Tuning a minibinder against an ABC transporter ATP-binding protein

The target is an ABC transporter ATP-binding protein from Eubacteriales, a member of the family that uses ATP to drive transport across membranes.

Target sequence, possibly one domain of the protein: MLSARNISFSYGNQPVLQNLSFSLEKGERLLLLGPSGQGKTTFLRLLCGLLEPQTGTIQRPSRLGVVFQEDRLLPTLTLEENLCLVSRTPALARQIGEELGLAEYFSHRPAALSGGQRRRGALGRALAFPCDALLMDEPFQGLDEESRKKAAQCILEHQEGRALLVISHEPKDAELLKARSITLESLMT

The site offers hydrophobic surface at target Leu50, Val66 and Phe68, at Leu74 and Leu77, and at Leu85, Val86 and Phe129. Target Arg45, Arg63, Arg72 and Arg88 add positive charge.

The starting design is a minibinder of 67 residues: QDYEELVMEIPIMLQYLYEKSSDVEKELDKIEEKLEKIAKKRGSKKDFTKELKELLDELDEIDKKIR

In silico complex, binder last:
């Protein structure tokens, strides 16, 4: 169970979220739609505890798998080492990497990967993590159509009863993820 | 907090702090290097949990400095 009750947040004098309420149950898939700059990334940071709400409360499960907009793979580890980092078994991490089309790059370090390969690597690491909920900020950004379909299929294959929240500006991603769409505005008021 | 939880949390906090301030980039690089060294070690995961908690505490201190 991941939830927010009447939360508000501002950066200094700039309000970002006002009186927002949200809940996400195990097994649910939600796509949070909206244009850039509406506070979706701020909302994700609040949900994962990187920011504290100025008012209201957040309940979060013990473990969150989070994919931020930036791909922070560990630079001196190979892609395979990054994928295995939090996985219970190397076999699961390799399976996820293969499904994401990364198998031939397992021995490469992040500096030798394309942006799309690093993106899928960060996604794979989060999917391999034994967590209670998955939060993803634009997980398909920078992926071509084929890689986008592979990533969505991989998410569906490995979500397995976990709550899933995906931030996206593309409505068609809801269809790929078999998710319902909401907007940030719909959660406030 | 166990090994896997800490190993996942530290990169998340690193990403957030790198985005927040460029003034602490060298401090963050050192912490990332320490995490990578721990991640490469063989042995009991329990033996490394204390080291990982210390890294997270260092990140919390950096966050307080750049508020």
């Amino acid at each position: 169970m991941l939830s927010a009750r009447n939360i508000s947040f501002s950066y200094g004098n700039q309000p970002v979220l006002q009186n927002l309420s949200f809940s996400l149950e195990k097994g649910e898939r939600l796509l949070l739609l909206g244009p850039s700059g509406q506070g979706k990334t701020t909302f994700l940071r609040l949900l994962c505890g990187l920011l504290e709400p100025q008012t209201g409360t957040i309940q979060r499960p013990s473990r969150l798998g989070v994919v931020f907009q930036e791909d922070r793979l560990l630079p001196t580890l190979t892609l395979e080492e990054n994928l295995c980092l939090v996985s219970r078994t190397p076999a699961l991490a390799r399976q996820i990497g293969e499904e994401l089309g990364l198998a031939e790059y397992f021995s490469h370090r992040p500096a030798a990967l394309s942006g799309g390969q690093r993106r899928r690597g960060a996604l794979g690491r989060a999917l391999a993590f034994p967590c209670d909920a998955l939060l993803m900020d634009e997980p398909f950004q920078g992926l071509d159509e084929e890689s986008r379909k592979k990533a969505a299929q991989c998410i569906l294959e490995h979500q397995e009863g976990r709550a899933l929240l995906v931030i996206s500006h593309e409505p068609k991603d809801a269809e790929l993820l078999k998710a319902r769409s909401i907007t940030l505005e719909s959660l406030m008021t | 907090q166990d090994y896997e939880e800490l190993v996942m949390e530290i990169p998340i906090m690193l990403q957030y702090l790198y985005e927040k301030s460029s003034d602490v980039e060298k401090e963050l690089d050192k912490i990332e290097e320490k995490l990578e060294k721990i991640a490469k070690k063989r042995g009991s995961k329990k033996d490394f949990t204390k080291e990982l908690k210390e890294l997270l505490d260092e990140l919390d201190e950096i966050d307080k400095k750049i508020r």

Its first helix lays Met8, Ile12 and Tyr16 against hydrophobic parts of the site, while its second meets the target loop from Leu74 to Leu77. All structures here are predicted, and each verdict on binding is computed from their interfaces rather than measured. Each step makes one mutation in the parent, the best design so far.

The first step, Val7Ser, is expected to make a much stronger binder. In the first helix, valine touches target Leu85 and Val86, whereas serine keeps only Leu85. Elsewhere, binder Glu5 loses its packing against target Arg63, but Glu4 reaches target Arg88, and binder Arg42 gains hydrogen bonds to the backbone of target Cys84 and Leu85. The smaller side chain may let the binder settle against this stretch. The variant becomes the parent.

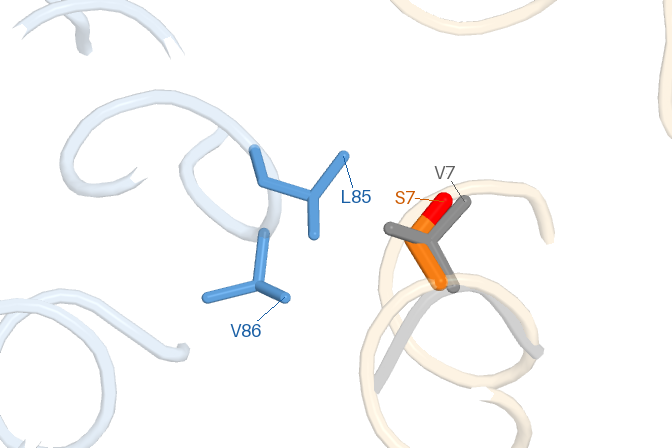
Val7Ser beside target Leu85 and Val86, with the old side chain gray, the new one orange and target residues blue. Here and below, any dashes link polar atoms that lie close in one sampled model; some don't hold up in repeat predictions, and the text doesn't count them.

Next, Glu5Gln is expected to help. The glutamate only grazes target Ser62, Arg63 and Phe129, while glutamine forms a hydrogen bond to the Ser62 backbone. An amide can donate a hydrogen bond where a carboxylate cannot, which may outweigh the contacts lost around target Asp71 and Arg72. Gln5 is carried forward with Ser7.

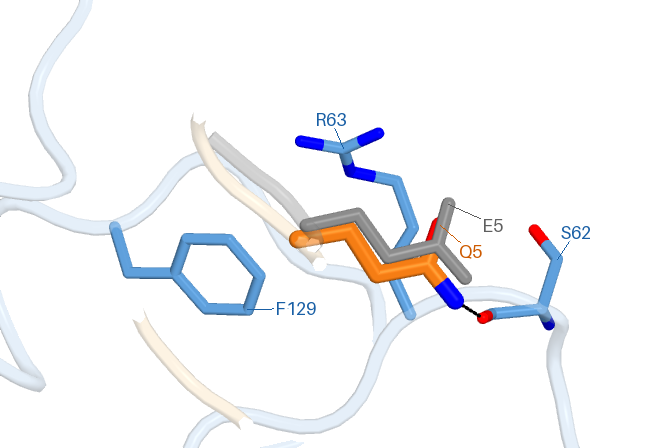
Glu5Gln with target Ser62, Arg63 and Phe129.

Ile12Lys leaves predicted binding about the same. In the middle of the first helix, either side chain rests against target Leu50, Val66 and Phe68. Lysine's long hydrocarbon stem can probably stand in for isoleucine, though its charge finds no partner. The parent keeps Ile12.

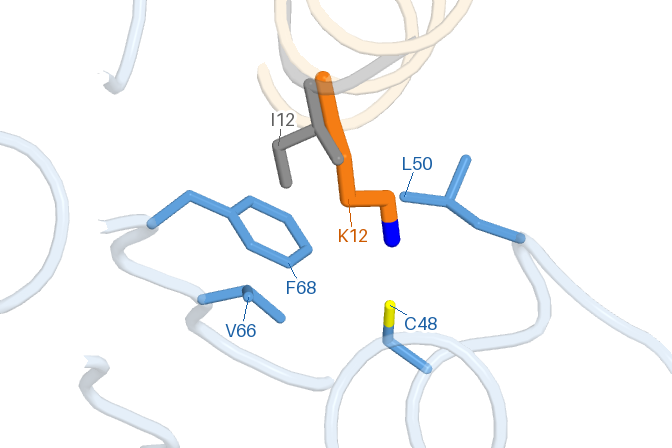
Ile12Lys with target Cys48, Leu50, Val66 and Phe68.

With Arg42Asn, the design is far less likely to bind, by the model. From the loop after the second helix, arginine hydrogen-bonds to the backbone of target Cys84, Leu85 and Ser87. Asparagine, presumably too short, makes no lasting contact. The salt bridge from binder Asp2 to target Arg88 and the Gln5 bond to target Ser62 also disappear, and the mutation is dropped.

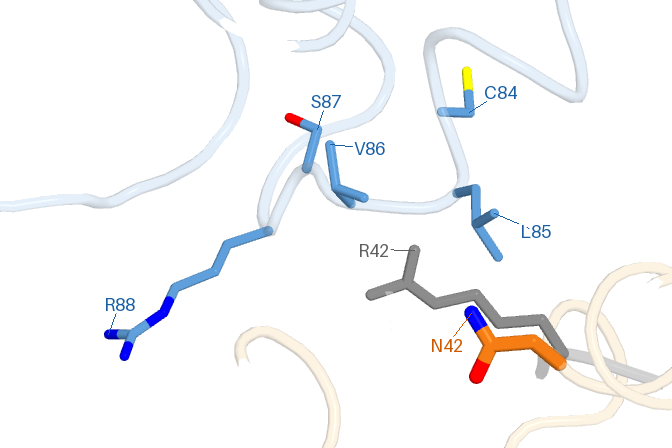
Arg42Asn beside the target stretch from Cys84 to Arg88.

Asp2Ile, near the binder's N-terminus, is expected to hurt badly. Aspartate forms salt bridges with target Arg63 and Arg88, and uncharged isoleucine finds no stable contact in their place. Binder Glu4 loses its own bridge to Arg88 too, suggesting that the two acids hold this basic patch together. Asp2 stays.

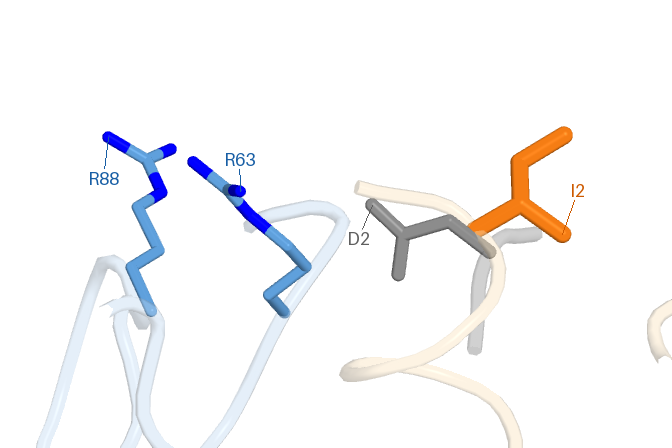
Asp2Ile with target Arg63 and Arg88.

Ser7Gly is expected to give a much weaker binder. Serine sits against target Leu85, but the glycine variant cannot be placed reliably on the target, so there are no new contacts to compare. One possibility is that flexible glycine destabilizes the first helix. The parent is unchanged.

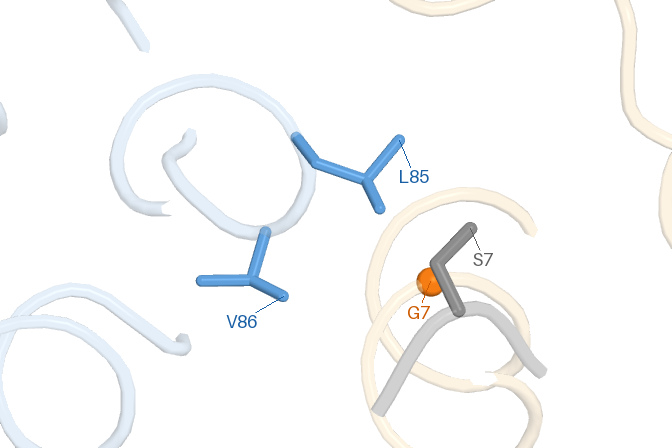
Ser7Gly with target Leu85 and Val86.

In the second helix, Glu32Ala makes binding far less likely, by the model. Glutamate pairs with target Arg72 in a salt bridge and leans on Pro75, while alanine merely brushes Leu74. Losing reach and a polar tip at once is the likely cost, and Glu32 is retained.

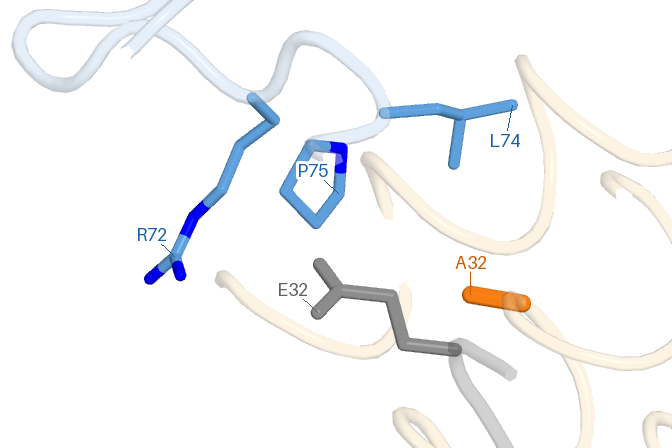
Glu32Ala with target Arg72, Leu74 and Pro75.

One helical turn along, Leu35Asp is expected to hurt severely. Leucine makes a hydrophobic contact with target Leu74, and with aspartate the model finds no convincing arrangement of the complex. Burying a charge against a nonpolar side chain is costly, which is a plausible cause. Leu35 remains.

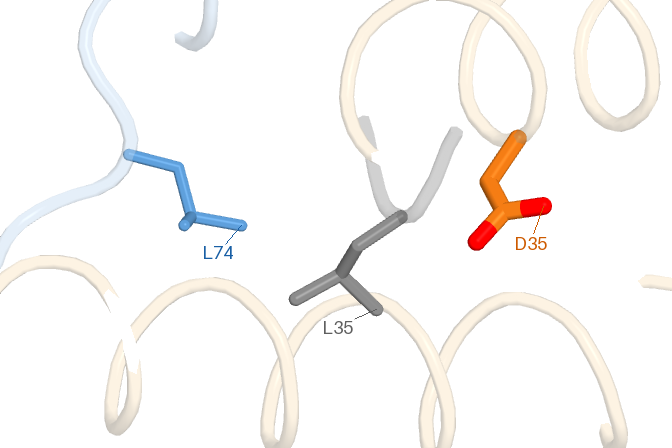
Leu35Asp near target Leu74, with the variant laid onto the parent's pose.

Arg42Lys is about as likely to bind as the parent, by the model. Lysine holds none of arginine's backbone hydrogen bonds, and binder Glu4 loses target Arg88, although binder Tyr3 picks up target Leu85. The contacts do not explain why this is tolerated. Comparison with asparagine suggests that a long, positive side chain matters more than those particular bonds. The parent keeps arginine.

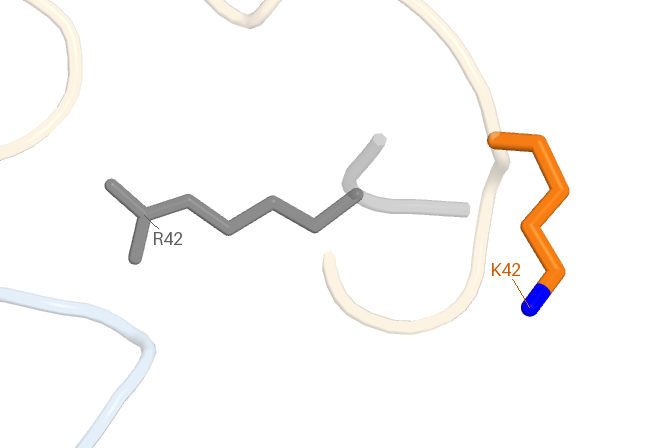
Arg42Lys, with the parent laid onto the new pose and no target residue close enough to draw.

Glu4Gln is expected to weaken binding. At the start of the first helix, glutamate lies against target Val86, Arg88 and Phe129 and forms a salt bridge with Arg88. Glutamine touches Phe129 and Pro130 instead, and binder Asp2 also loses its bridge to Arg88. Since the two side chains are similar in size, charge is probably the difference. The mutation is set aside.

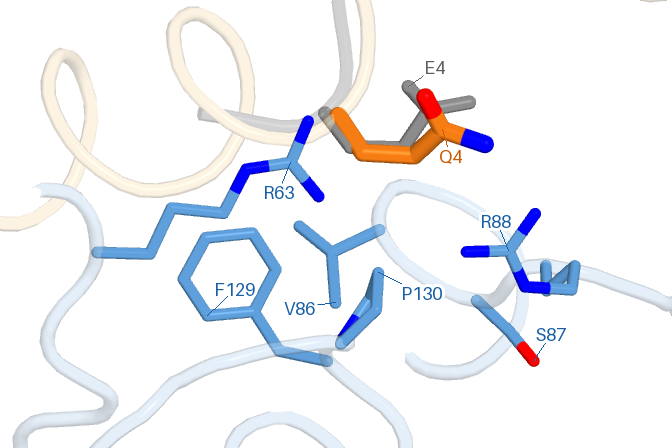
Glu4Gln with target Arg63, Val86, Ser87, Arg88, Phe129 and Pro130.

Arg42Phe is expected to produce a far weaker binder. The ring rests on target Leu85, but offers neither arginine's charge nor its hydrogen bonds. The binder shifts, gaining some contacts along the first helix while Asp2 loses target Arg63 and Glu4 loses target Val86 and Phe129. Hydrophobic contact seems a poor substitute here, so Arg42 stays.

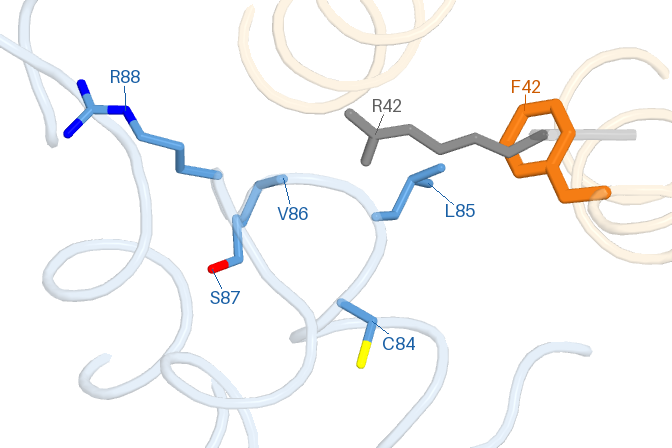
Arg42Phe beside target Cys84 through Arg88.

Glu32Gln is expected to make little difference. The salt bridge to target Arg72 goes, but glutamine keeps the contact with Pro75 and adds Leu74. Set beside the alanine result, this suggests that filling the space by the target loop matters more than charge. Glu32 remains in the parent.

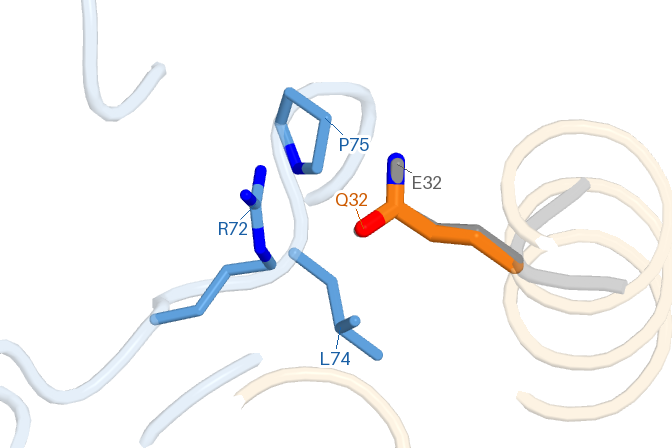
Glu32Gln with target Arg72, Leu74 and Pro75.

Ser7Gln leaves the design much less likely to bind, by the model. Where serine fits against target Leu85, glutamine yields no trustworthy placement of the binder. Valine also fares poorly here, so crowding is a reasonable guess. Ser7 is kept.

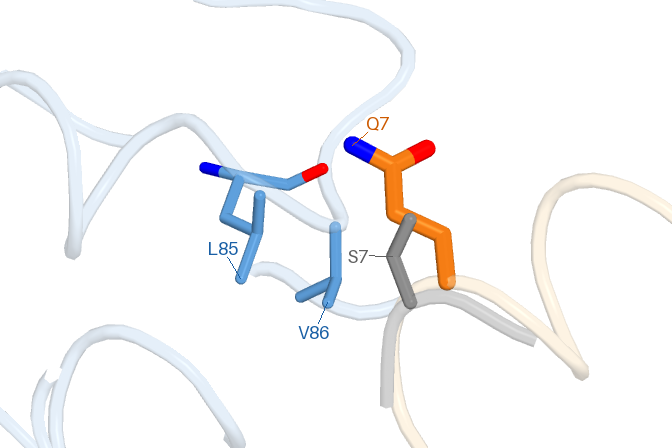
Ser7Gln near target Leu85 and Val86, with the variant laid onto the parent's pose.

Pro11Leu is expected to give a stronger binder. Proline, within the first helix, hardly reaches target Arg72, Leu74, Leu85 and Arg125, whereas leucine nestles against the last three. It probably fills an underused space, and it may steady the helix by restoring the backbone hydrogen bond that proline cannot donate. Some contacts fade, including that of binder Ser7 with target Leu85, but this variant becomes the parent.

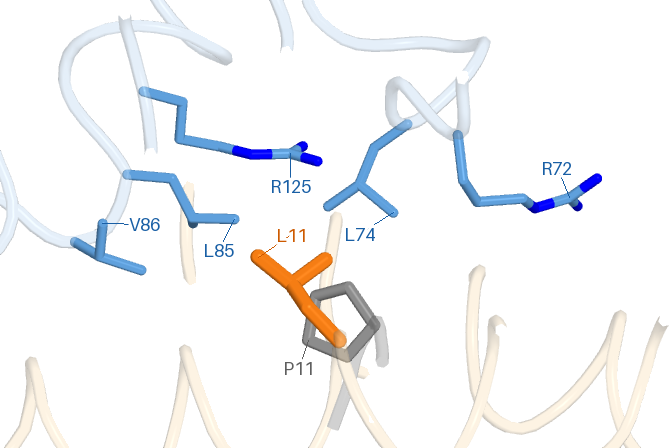
Pro11Leu with target Arg72, Leu74, Leu85, Val86 and Arg125.

Lys40Arg, late in the second helix, is expected to be neutral. Both side chains touch target Leu77, and arginine adds a hydrogen bond to Thr76. That bond may do little more than replace one with water, and Lys40 stays.

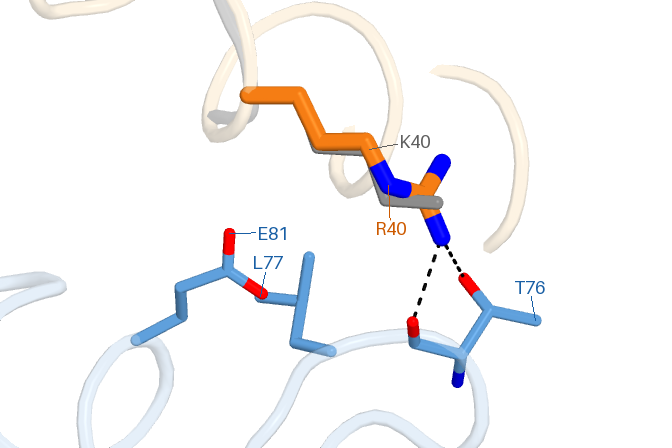
Lys40Arg with target Thr76, Leu77 and Glu81.

The best design overall is Glu5Gln + Val7Ser + Pro11Leu. By the model, it is far more likely to bind than the starting design, and its interface is predicted with confidence.

Final sequence: QDYEQLSMEILIMLQYLYEKSSDVEKELDKIEEKLEKIAKKRGSKKDFTKELKELLDELDEIDKKIR

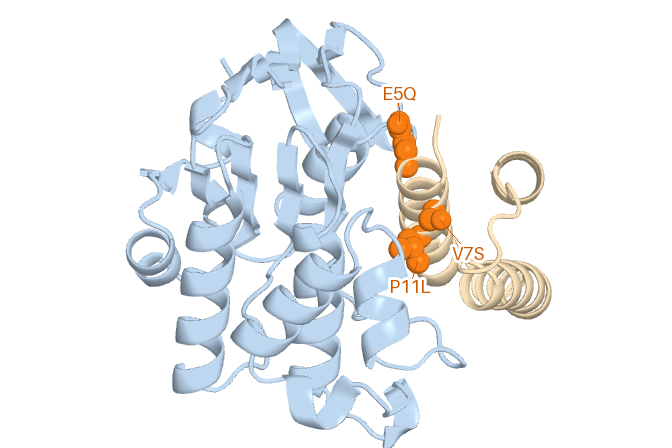
The final complex, with the target pale blue, the binder pale orange and the side chains of Gln5, Ser7 and Leu11 as orange spheres.

For this target, the predictions favor a hydrophobic center. Binder Met8 meets target Val86 and Phe129, Leu11 and Leu35 share target Leu74, and Ile12 covers target Leu50, Val66 and Phe68, where lysine also serves. Binder Tyr16 and Glu19 at target Arg45, and Glu36 at target Thr76, extend the modelled interface, though no step tests them.

Around that center, the predictions favor acids at binder positions 2 and 4 for target Arg63 and Arg88, glutamine at 5 and a small serine at 7. Position 32 takes glutamate or glutamine, and positions 40 and 42 take lysine or arginine. They argue against removing either N-terminal acid, and against glycine or a larger residue than serine at 7, proline at 11, alanine at 32, aspartate at 35, and asparagine or phenylalanine at 42.